Student: The target is an HTH marR-type domain-containing protein from Bacillales: MKNLVFHEMHQKARLSNKEVNEALKDFGLYSAQWSILFCLKRFGIMTQTEIWQYLNVEAPTVTRTLVKLEQRNFIIRKEGKDKRERIVELTEEAMYLIPKIEGKIAEVEGRLLQSLSDNEVNELTRLLKKLGKDYE

The starting binder is: SENWTPEEARQFRRQYATDVFLLKADIYEQAIGMELDSIGEAVQKIAANPTPENRAELERAVATLEEVLAELKTLTEKYLEALN

Predicted structure:
Amino acid sequence: MKNLVFHEMHQKARLSNKEVNEALKDFGLYSAQWSILFCLKRFGIMTQTEIWQYLNVEAPTVTRTLVKLEQRNFIIRKEGKDKRERIVELTEEAMYLIPKIEGKIAEVEGRLLQSLSDNEVNELTRLLKKLGKDYE
Amino acid sequence: SENWTPEEARQFRRQYATDVFLLKADIYEQAIGMELDSIGEAVQKIAANPTPENRAELERAVATLEEVLAELKTLTEKYLEALN
């Protein structure tokens, strides 16, 4: 194979998701659910469209995941300023839980990154941000 | 590159299609898991209190699982087509 970068990206994405899912079992969550909670913690209130655009995940997948989070009282979905838009925000229960999950995820991330120096992690991050930047 | 042998090109296409399939299949695995969890929870609620609302919850979870499985079937068909 002449160029393995996308193969490695696909493989490492699957590894990361698998390890995060395993760590999240103690919280009764899937990594897809955590991705949404993390977005909302970081950015605050978001529309459903902003969530699936940011996560780069298909809209039906995000909608199904939001339904489950809402049923568990981790999010609230409301009509936004425009009735065509649904906005999503964290509940107090989710805000309490998120720091505990972040602690567990930090352990997973540490293990996944253990073979890289801090400089290598920073360079990898820079390169990934650069990938596809001018594609559009 | 345009200078791949025919065998190298076939191997790249298979590897790429497989990578994409597995990445997407992981998403559907989670979606299936979430619906199975909801089914179990709904059954427990019905056992404790068989309201119309609790019964509807079970029906919705099963209907959503059917939707997820239909999407996975489509993904599988596209994968097999990509191998041709």
């Amino acid at each position: 194979m002449k160029n393995l970068v996308f193969h490695e990206m696909h493989q490492k994405a699957r590894l990361s998701n698998k390890e995060v899912n395993e760590a999240l079992k103690d919280f009764g969550l899937y990594s897809a659910q955590w991705s949404i909670l993390f977005c909302l913690k970081r950015f605050g209130i978001m529309t459903q469209t902003e969530i699936w655009q940011y996560l780069n995940v298909e809209a039906p997948t995000v909608t199904r995941t939001l339904v489950k989070l809402e049923q568990r009282n981790f999010i609230i979905r409301k009509e936004g300023k425009d009735k065509r838009e649904r906005i999503v925000e964290l509940t107090e229960e989710a805000m309490y839980l998120i720091p505990k999950i972040e602690g567990k995820i930090a352990e997973v991330e540490g293990r996944l990154l253990q073979s890289l120096s801090d400089n290598e992690v920073n360079e990898l991050t820079r390169l990934l941000k650069k990938l596809g930047k001018d594609y559009e | 590159s345009e200078n791949w042998t025919p065998e190298e090109a076939r191997q790249f296409r298979r590897q790429y299609a497989t990578d994409v399939f597995l990445l997407k299949a992981d998403i559907y695995e989670q979606a299936i898991g979430m619906e199975l969890d909801s089914i179990g929870e709904a059954v427990q609620k019905i056992a404790a209190n068989p309201t119309p609302e609790n019964r509807a919850e079970l029906e919705r979870a099963v209907a959503t699982l059917e939707e997820v499985l239909a999407e996975l079937k489509t993904l599988t068909e596209k994968y097999l087509e990509a191998l041709n």

No binder here has been made or tested; all structures and binding effects are predictions.

The first mutant puts isoleucine in place of binder Gln30 and Gly33, and aspartate in place of Glu35. The originals contact target Tyr30, Ser31, Ala32 and Lys68. Is this likely to strengthen binding?

Tutor: No, it is predicted to weaken it greatly. No reliable complex emerges, perhaps because isoleucine cannot supply glutamine's hydrogen bonds. The start remains our reference, the design each mutant builds on until one improves it.

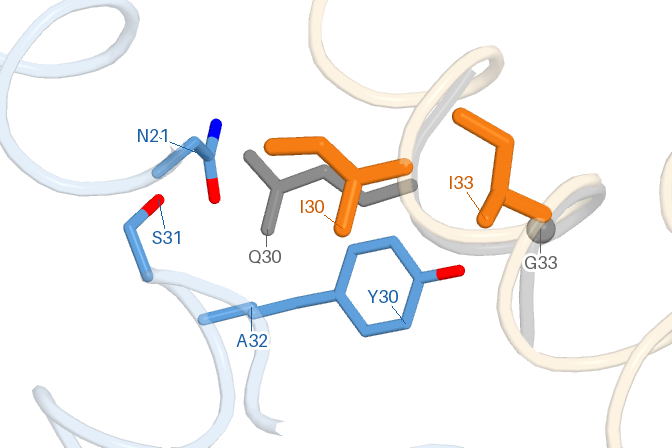
Isoleucine in place of Gln30 and Gly33, overlaid on the reference pose near target Tyr30 and Ser31, with old side chains gray, new ones orange and target residues blue. In every panel, a dashed line is a polar contact in that particular model; only those that persist from model to model count as bonds in the text.

Student: What would you expect from tryptophan in place of Phe12, histidine in place of Leu23 and serine in place of Asp37? The first two graze the target; Asp37 hydrogen-bonds to its Tyr30.

Tutor: Binding is predicted to be much weaker. The docking is uncertain, and no single replacement can be blamed.

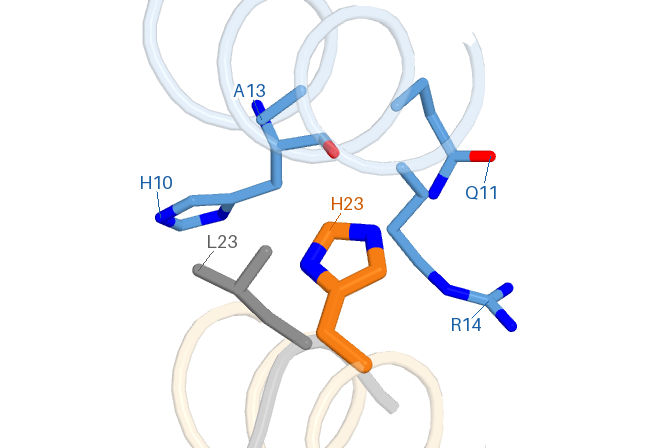
Histidine in place of Leu23, overlaid on the reference pose near target His10 and Arg14.

Student: Should glutamate in place of Gln30, which contacts target Tyr30, Ser31 and Ala32, count as a gain?

Tutor: Yes, it gains predicted binding and becomes the reference. Glu30 keeps the Tyr30 and Ala32 contacts and hydrogen-bonds to target Asn21 instead of Ser31. A carboxylate plausibly suits these hydrogen-bond donors.

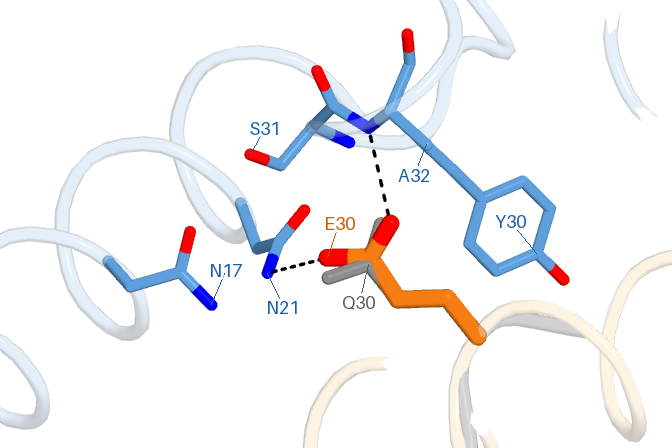
Glutamate in place of Gln30, near target Asn21, Tyr30 and Ala32.

Student: Is binding likely to strengthen with phenylalanine in place of Gln15, tryptophan in place of Asp26 and isoleucine in place of Glu30? Their target partners include His7, Arg14 and Asn21, respectively.

Tutor: No, it is expected to weaken sharply. The binder has no dependable placement, perhaps because hydrogen bonds and a salt bridge are lost together.

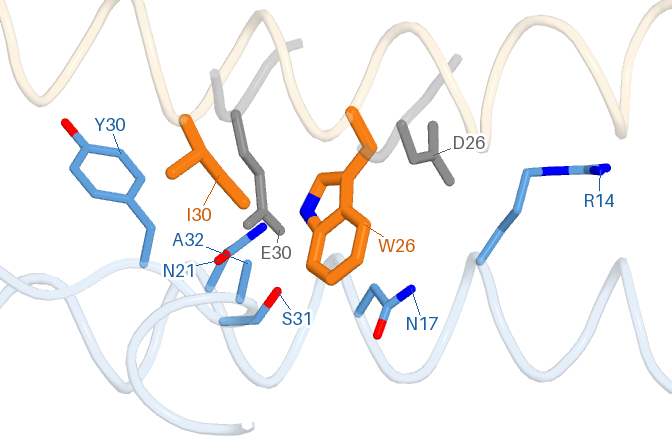
Isoleucine in place of Glu30 and tryptophan in place of Asp26, near target Arg14 and Asn21.

Student: What about tryptophan in place of Glu8, phenylalanine in place of Gly33 and leucine in place of Val68? These meet target Lys2, Tyr30 and Arg64, respectively.

Tutor: Predicted binding is far weaker, without a convincing fit. Added bulk may crowd the spot where Gly33's backbone bonds to the target.

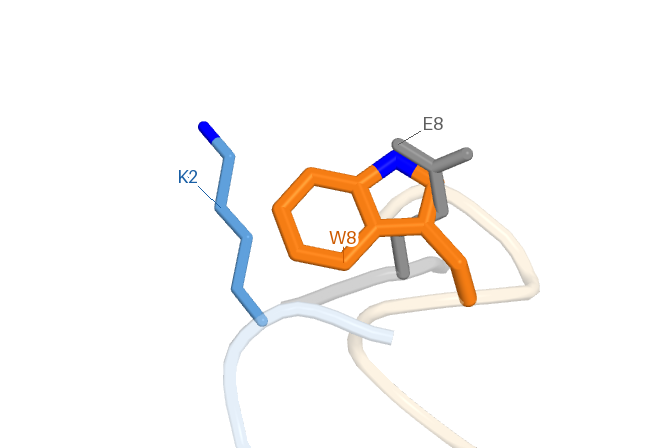
Tryptophan in place of Glu8, near target Lys2.

Student: Is there a gain from arginine in place of Glu8, lysine in place of Phe12 and methionine in place of Asp19? Glu8 pairs with target Lys2, Phe12 brushes target Met1, and Asp19 hydrogen-bonds to target His7 and His10.

Tutor: No, a large predicted loss. The arrangement is unresolved, but charge repulsion and lost histidine bonds could contribute.

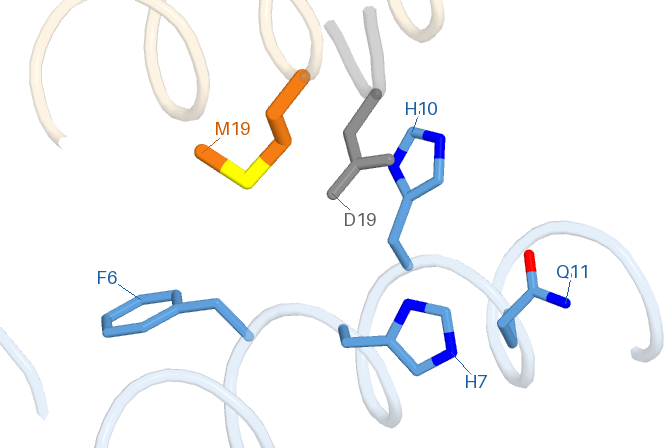
Methionine in place of Asp19, near target His7 and His10.

Student: Take valine in place of Phe12, phenylalanine in place of Tyr16 and Leu22, and leucine in place of Met34. Phe12 skims target Met1; the others rest against target His10, Arg14 and the Tyr30 patch. Is binding predicted to strengthen?

Tutor: No, it is expected to be much weaker. Without a trustworthy structure, the cause stays open.

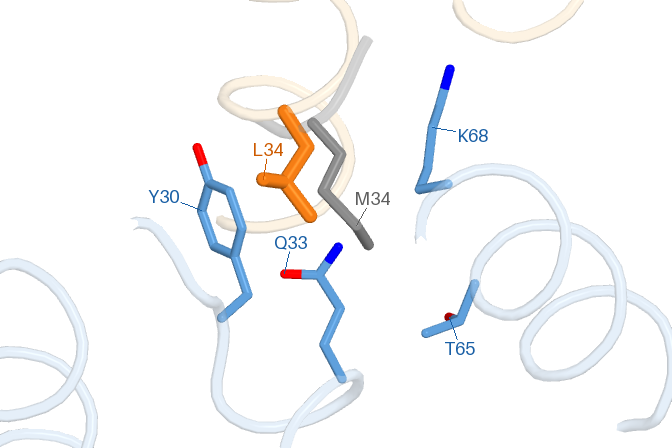
Leucine in place of Met34, overlaid on the reference pose near target Tyr30, Gln33 and Lys68.

Student: What would leucine in place of Glu30 do alone, given glutamate's bonds to target Asn21 and Ala32?

Tutor: It is predicted to weaken binding severely. No clear binding mode remains, suggesting this position needs a side chain that can hydrogen-bond.

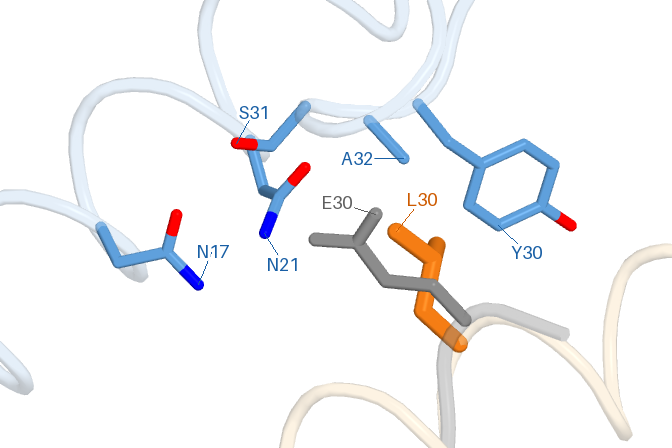
Leucine in place of Glu30, overlaid on the reference pose near target Asn21 and Ala32.

Student: Do we gain with leucine in place of Ile27, glutamate in place of Ala31 and lysine in place of Glu66? Ile27 grazes target Thr61; the others lack steady contacts.

Tutor: Yes, predicted binding improves, and all three enter the reference. Leu27 meets target Val57, while Glu31 hydrogen-bonds to target Thr61 and forms a salt bridge with Arg64. Lys66 has no steady partner. The new charge pair may help, though it isn't isolated.

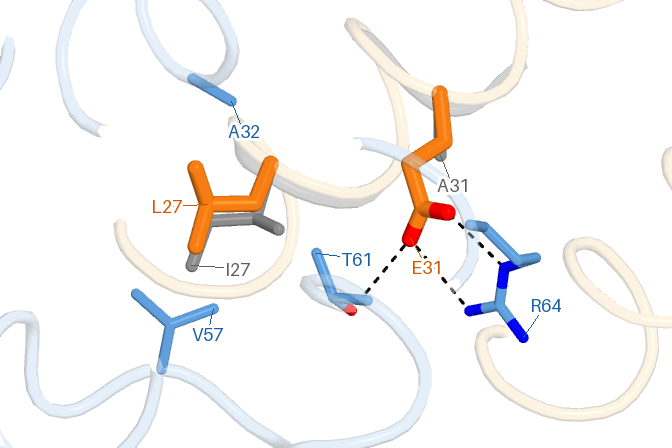
Glutamate in place of Ala31 and leucine in place of Ile27, near target Val57, Thr61 and Arg64.

Student: Consider aspartate in place of Glu2, tyrosine in place of Asn3, and asparagine in place of Glu30 and Glu31. The first two, in a loop, hardly engage; the others bond around target Ser31 and Arg64. Is binding likely to strengthen?

Tutor: No, it is predicted to weaken. Both asparagines still hydrogen-bond, but the bonds to target Asn21 and Thr61 and a salt bridge to Arg64 disappear. Reach and charge may both matter.

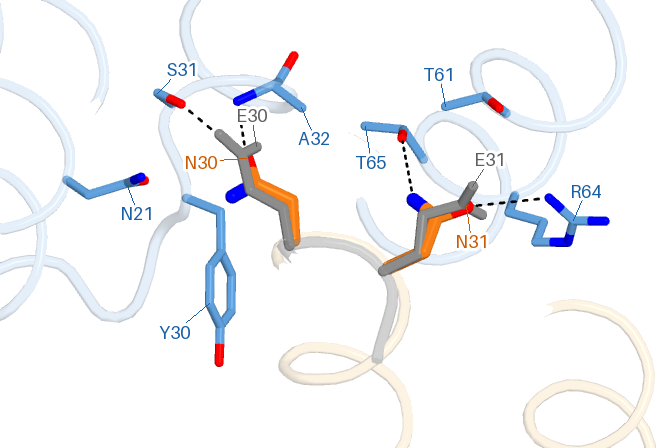
Asparagine in place of Glu30 and Glu31, near target Asn21, Ser31 and Arg64.

Student: What would you expect from tyrosine in place of Asp26, valine in place of Met34 and aspartate in place of Glu67? The original acids pair with target Arg14 and Arg64; Met34 lies against target Tyr30, Gln33 and Lys68.

Tutor: Modelled binding is much weaker. Tyr26 finds new hydrogen bonds, including to target Asn21, but these apparently cannot offset losing both salt bridges and the Gln33 contact.

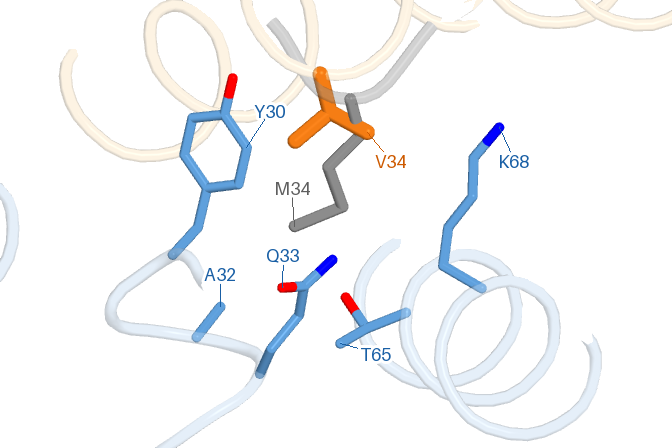
Valine in place of Met34, near target Tyr30, Gln33 and Lys68.

Student: Should serine in place of Phe12, glutamine in place of Glu35 and lysine in place of Glu67 count as a gain? Phe12 has no steady partner; the glutamates pair with target Lys68 and Arg64.

Tutor: No, predicted binding falls steeply, with no credible docking. This basic patch probably prefers acidic partners.

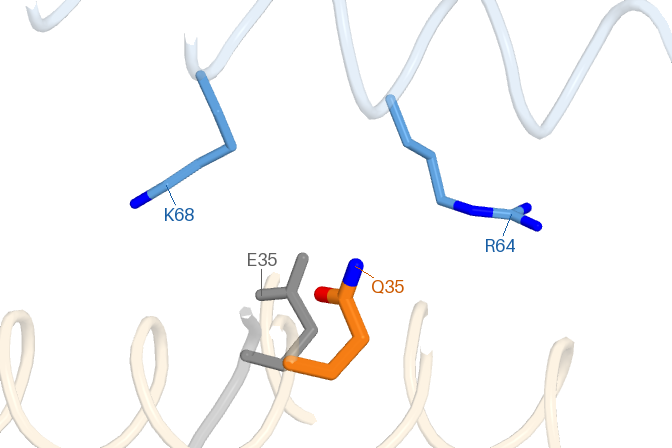
Glutamine in place of Glu35, near target Arg64 and Lys68.

Student: Is binding expected to strengthen with tyrosine in place of Gln15, phenylalanine in place of Leu27 and methionine in place of Asp37? They contact target His7, Val57 and Tyr30, respectively.

Tutor: No, it is predicted to be far weaker. Phe27 meets target Ala32, but Tyr15 disengages, and target Tyr30 loses its hydrogen bonds to binder positions 33 and 37, a plausible cost.

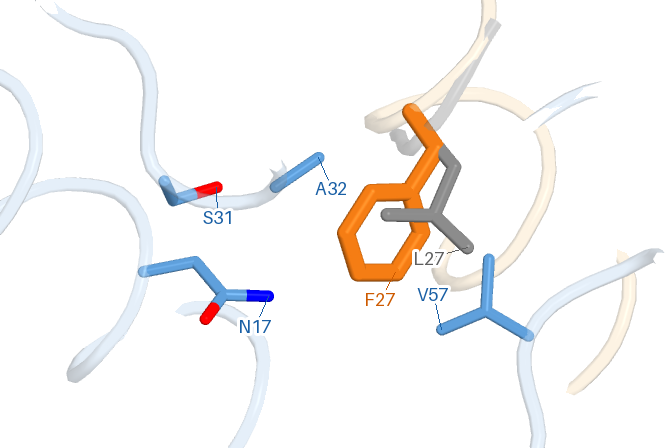
Phenylalanine in place of Leu27, near target Ala32 and Val57.

Student: What happens with tryptophan in place of Asp26, leucine in place of Asp37 and tyrosine in place of Ser38? They bond to target Arg14, Tyr30 and Lys68, respectively.

Tutor: Computed binding drops sharply. The geometry is uncertain, though these sites may favor compact polar groups.

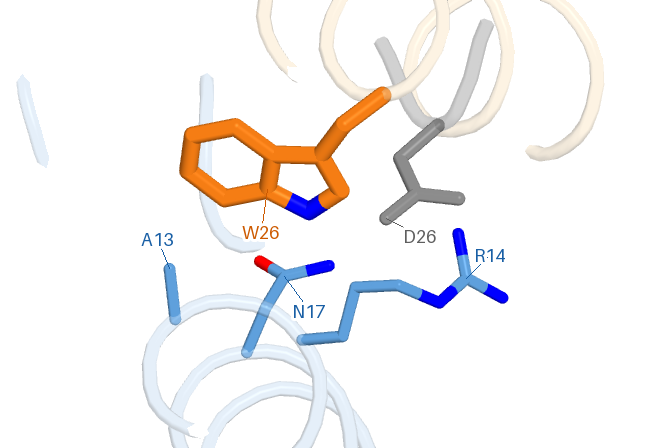
Tryptophan in place of Asp26, near target Arg14 and Asn17.

Student: Take aspartate in place of Glu8, isoleucine in place of Met34 and Asp37, and tryptophan in place of Thr64. The originals touch target Lys2, the Tyr30 patch and Arg64. Is that a gain?

Tutor: No, a large predicted loss. Trp64 adds packing against target Val67 and Lys68, but the links to target Lys2 and Gln33 vanish, as do hydrogen bonds to Tyr30. Those losses likely dominate.

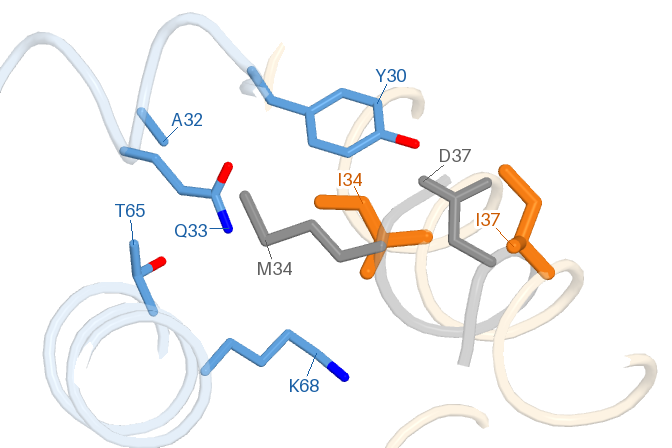
Isoleucine in place of Met34 and Asp37, near target Tyr30 and Gln33.

Student: Is binding likely to strengthen with isoleucine in place of Phe12 and Ala17, phenylalanine in place of Tyr16 and lysine in place of Tyr28? Tyr16 leans on target His10; the others make little or no contact.

Tutor: Yes, it is predicted to, and all four join the reference. Phe16 contacts target Phe6 as well as His10, Ile12 brushes target Leu4, and Ile17 has no steady partner. Lys28 hydrogen-bonds to target Thr61, despite sitting near the positive Arg64. The aromatic packing and new bond may both help.

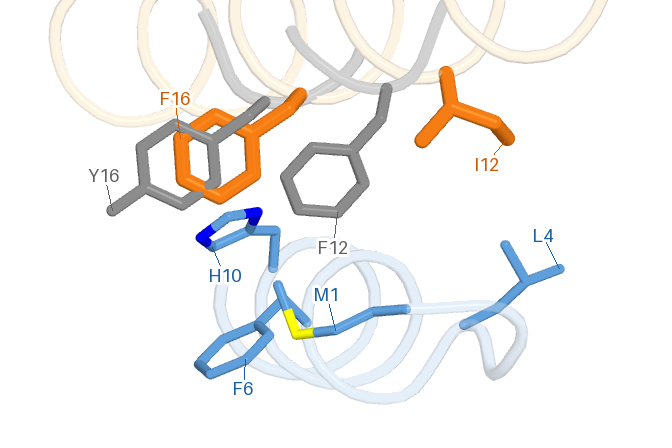
Phenylalanine in place of Tyr16 and isoleucine in place of Phe12, near target Leu4, Phe6 and His10.

Student: What would you expect from proline in place of Asn3, tyrosine in place of Phe16, leucine in place of Lys28 and aspartate in place of Glu35? Asn3 grazes target Lys2; the others' target partners include Phe6, Thr61 and Lys68.

Tutor: Binding is expected to be much weaker. Asp35 keeps the salt bridge, but Tyr16 scarcely reaches Phe6, Leu28 disengages, and binder Glu31 and Ser38 lose hydrogen bonds. Several losses may add up.

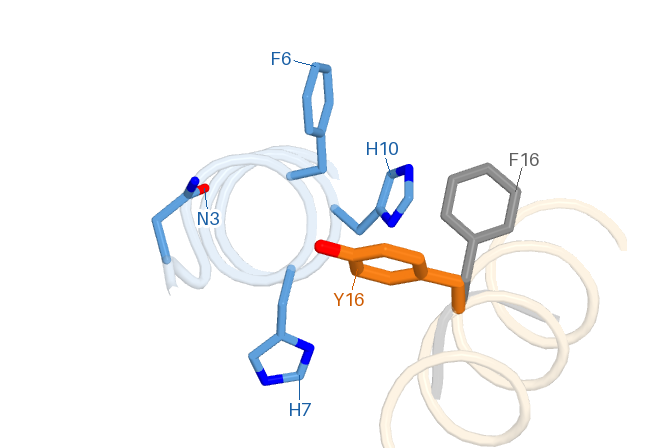
Tyrosine in place of Phe16, near target Phe6 and His10.

Student: Which design is best overall?

Tutor: The current reference, predicted to bind far better than the start, carries Ile12, Phe16, Ile17, Leu27, Lys28, Glu30, Glu31 and Lys66: SENWTPEEARQIRRQFITDVFLLKADLKEEEIGMELDSIGEAVQKIAANPTPENRAELERAVATLKEVLAELKTLTEKYLEALN

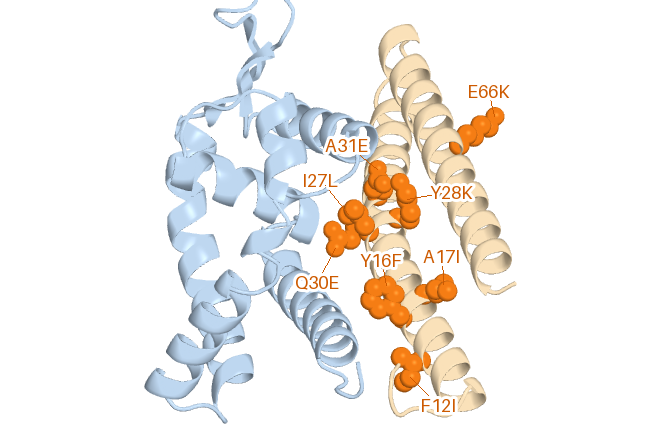
The final complex, with the target pale blue, the binder pale orange and side chains that differ from the start as orange spheres.

Student: What does this target want from a binder?

Tutor: The predictions favor glutamate at binder position 30, hydrogen-bonding to target Asn21, Ser31 and the Ala32 backbone. Only that position is changed alone, so the other preferences are less certain.

They also favor acids facing the target's positive charges: Asp26 for Arg14, Glu35 for Lys68, and Glu31, with the second helix's Glu67 and Glu71, for Arg64. Binder Asp19, Lys28 and Ser38 add hydrogen bonds, while Phe16, Leu22 and Leu23 cover target Phe6, His10 and Arg14. Around target Tyr30, keep the binder's small Gly33, flexible Met34 and hydrogen-bonding Asp37.

Avoid hydrophobic replacements at position 30, and be wary of removing interface acids or trading polar bonds for bulk, even when new contacts appear.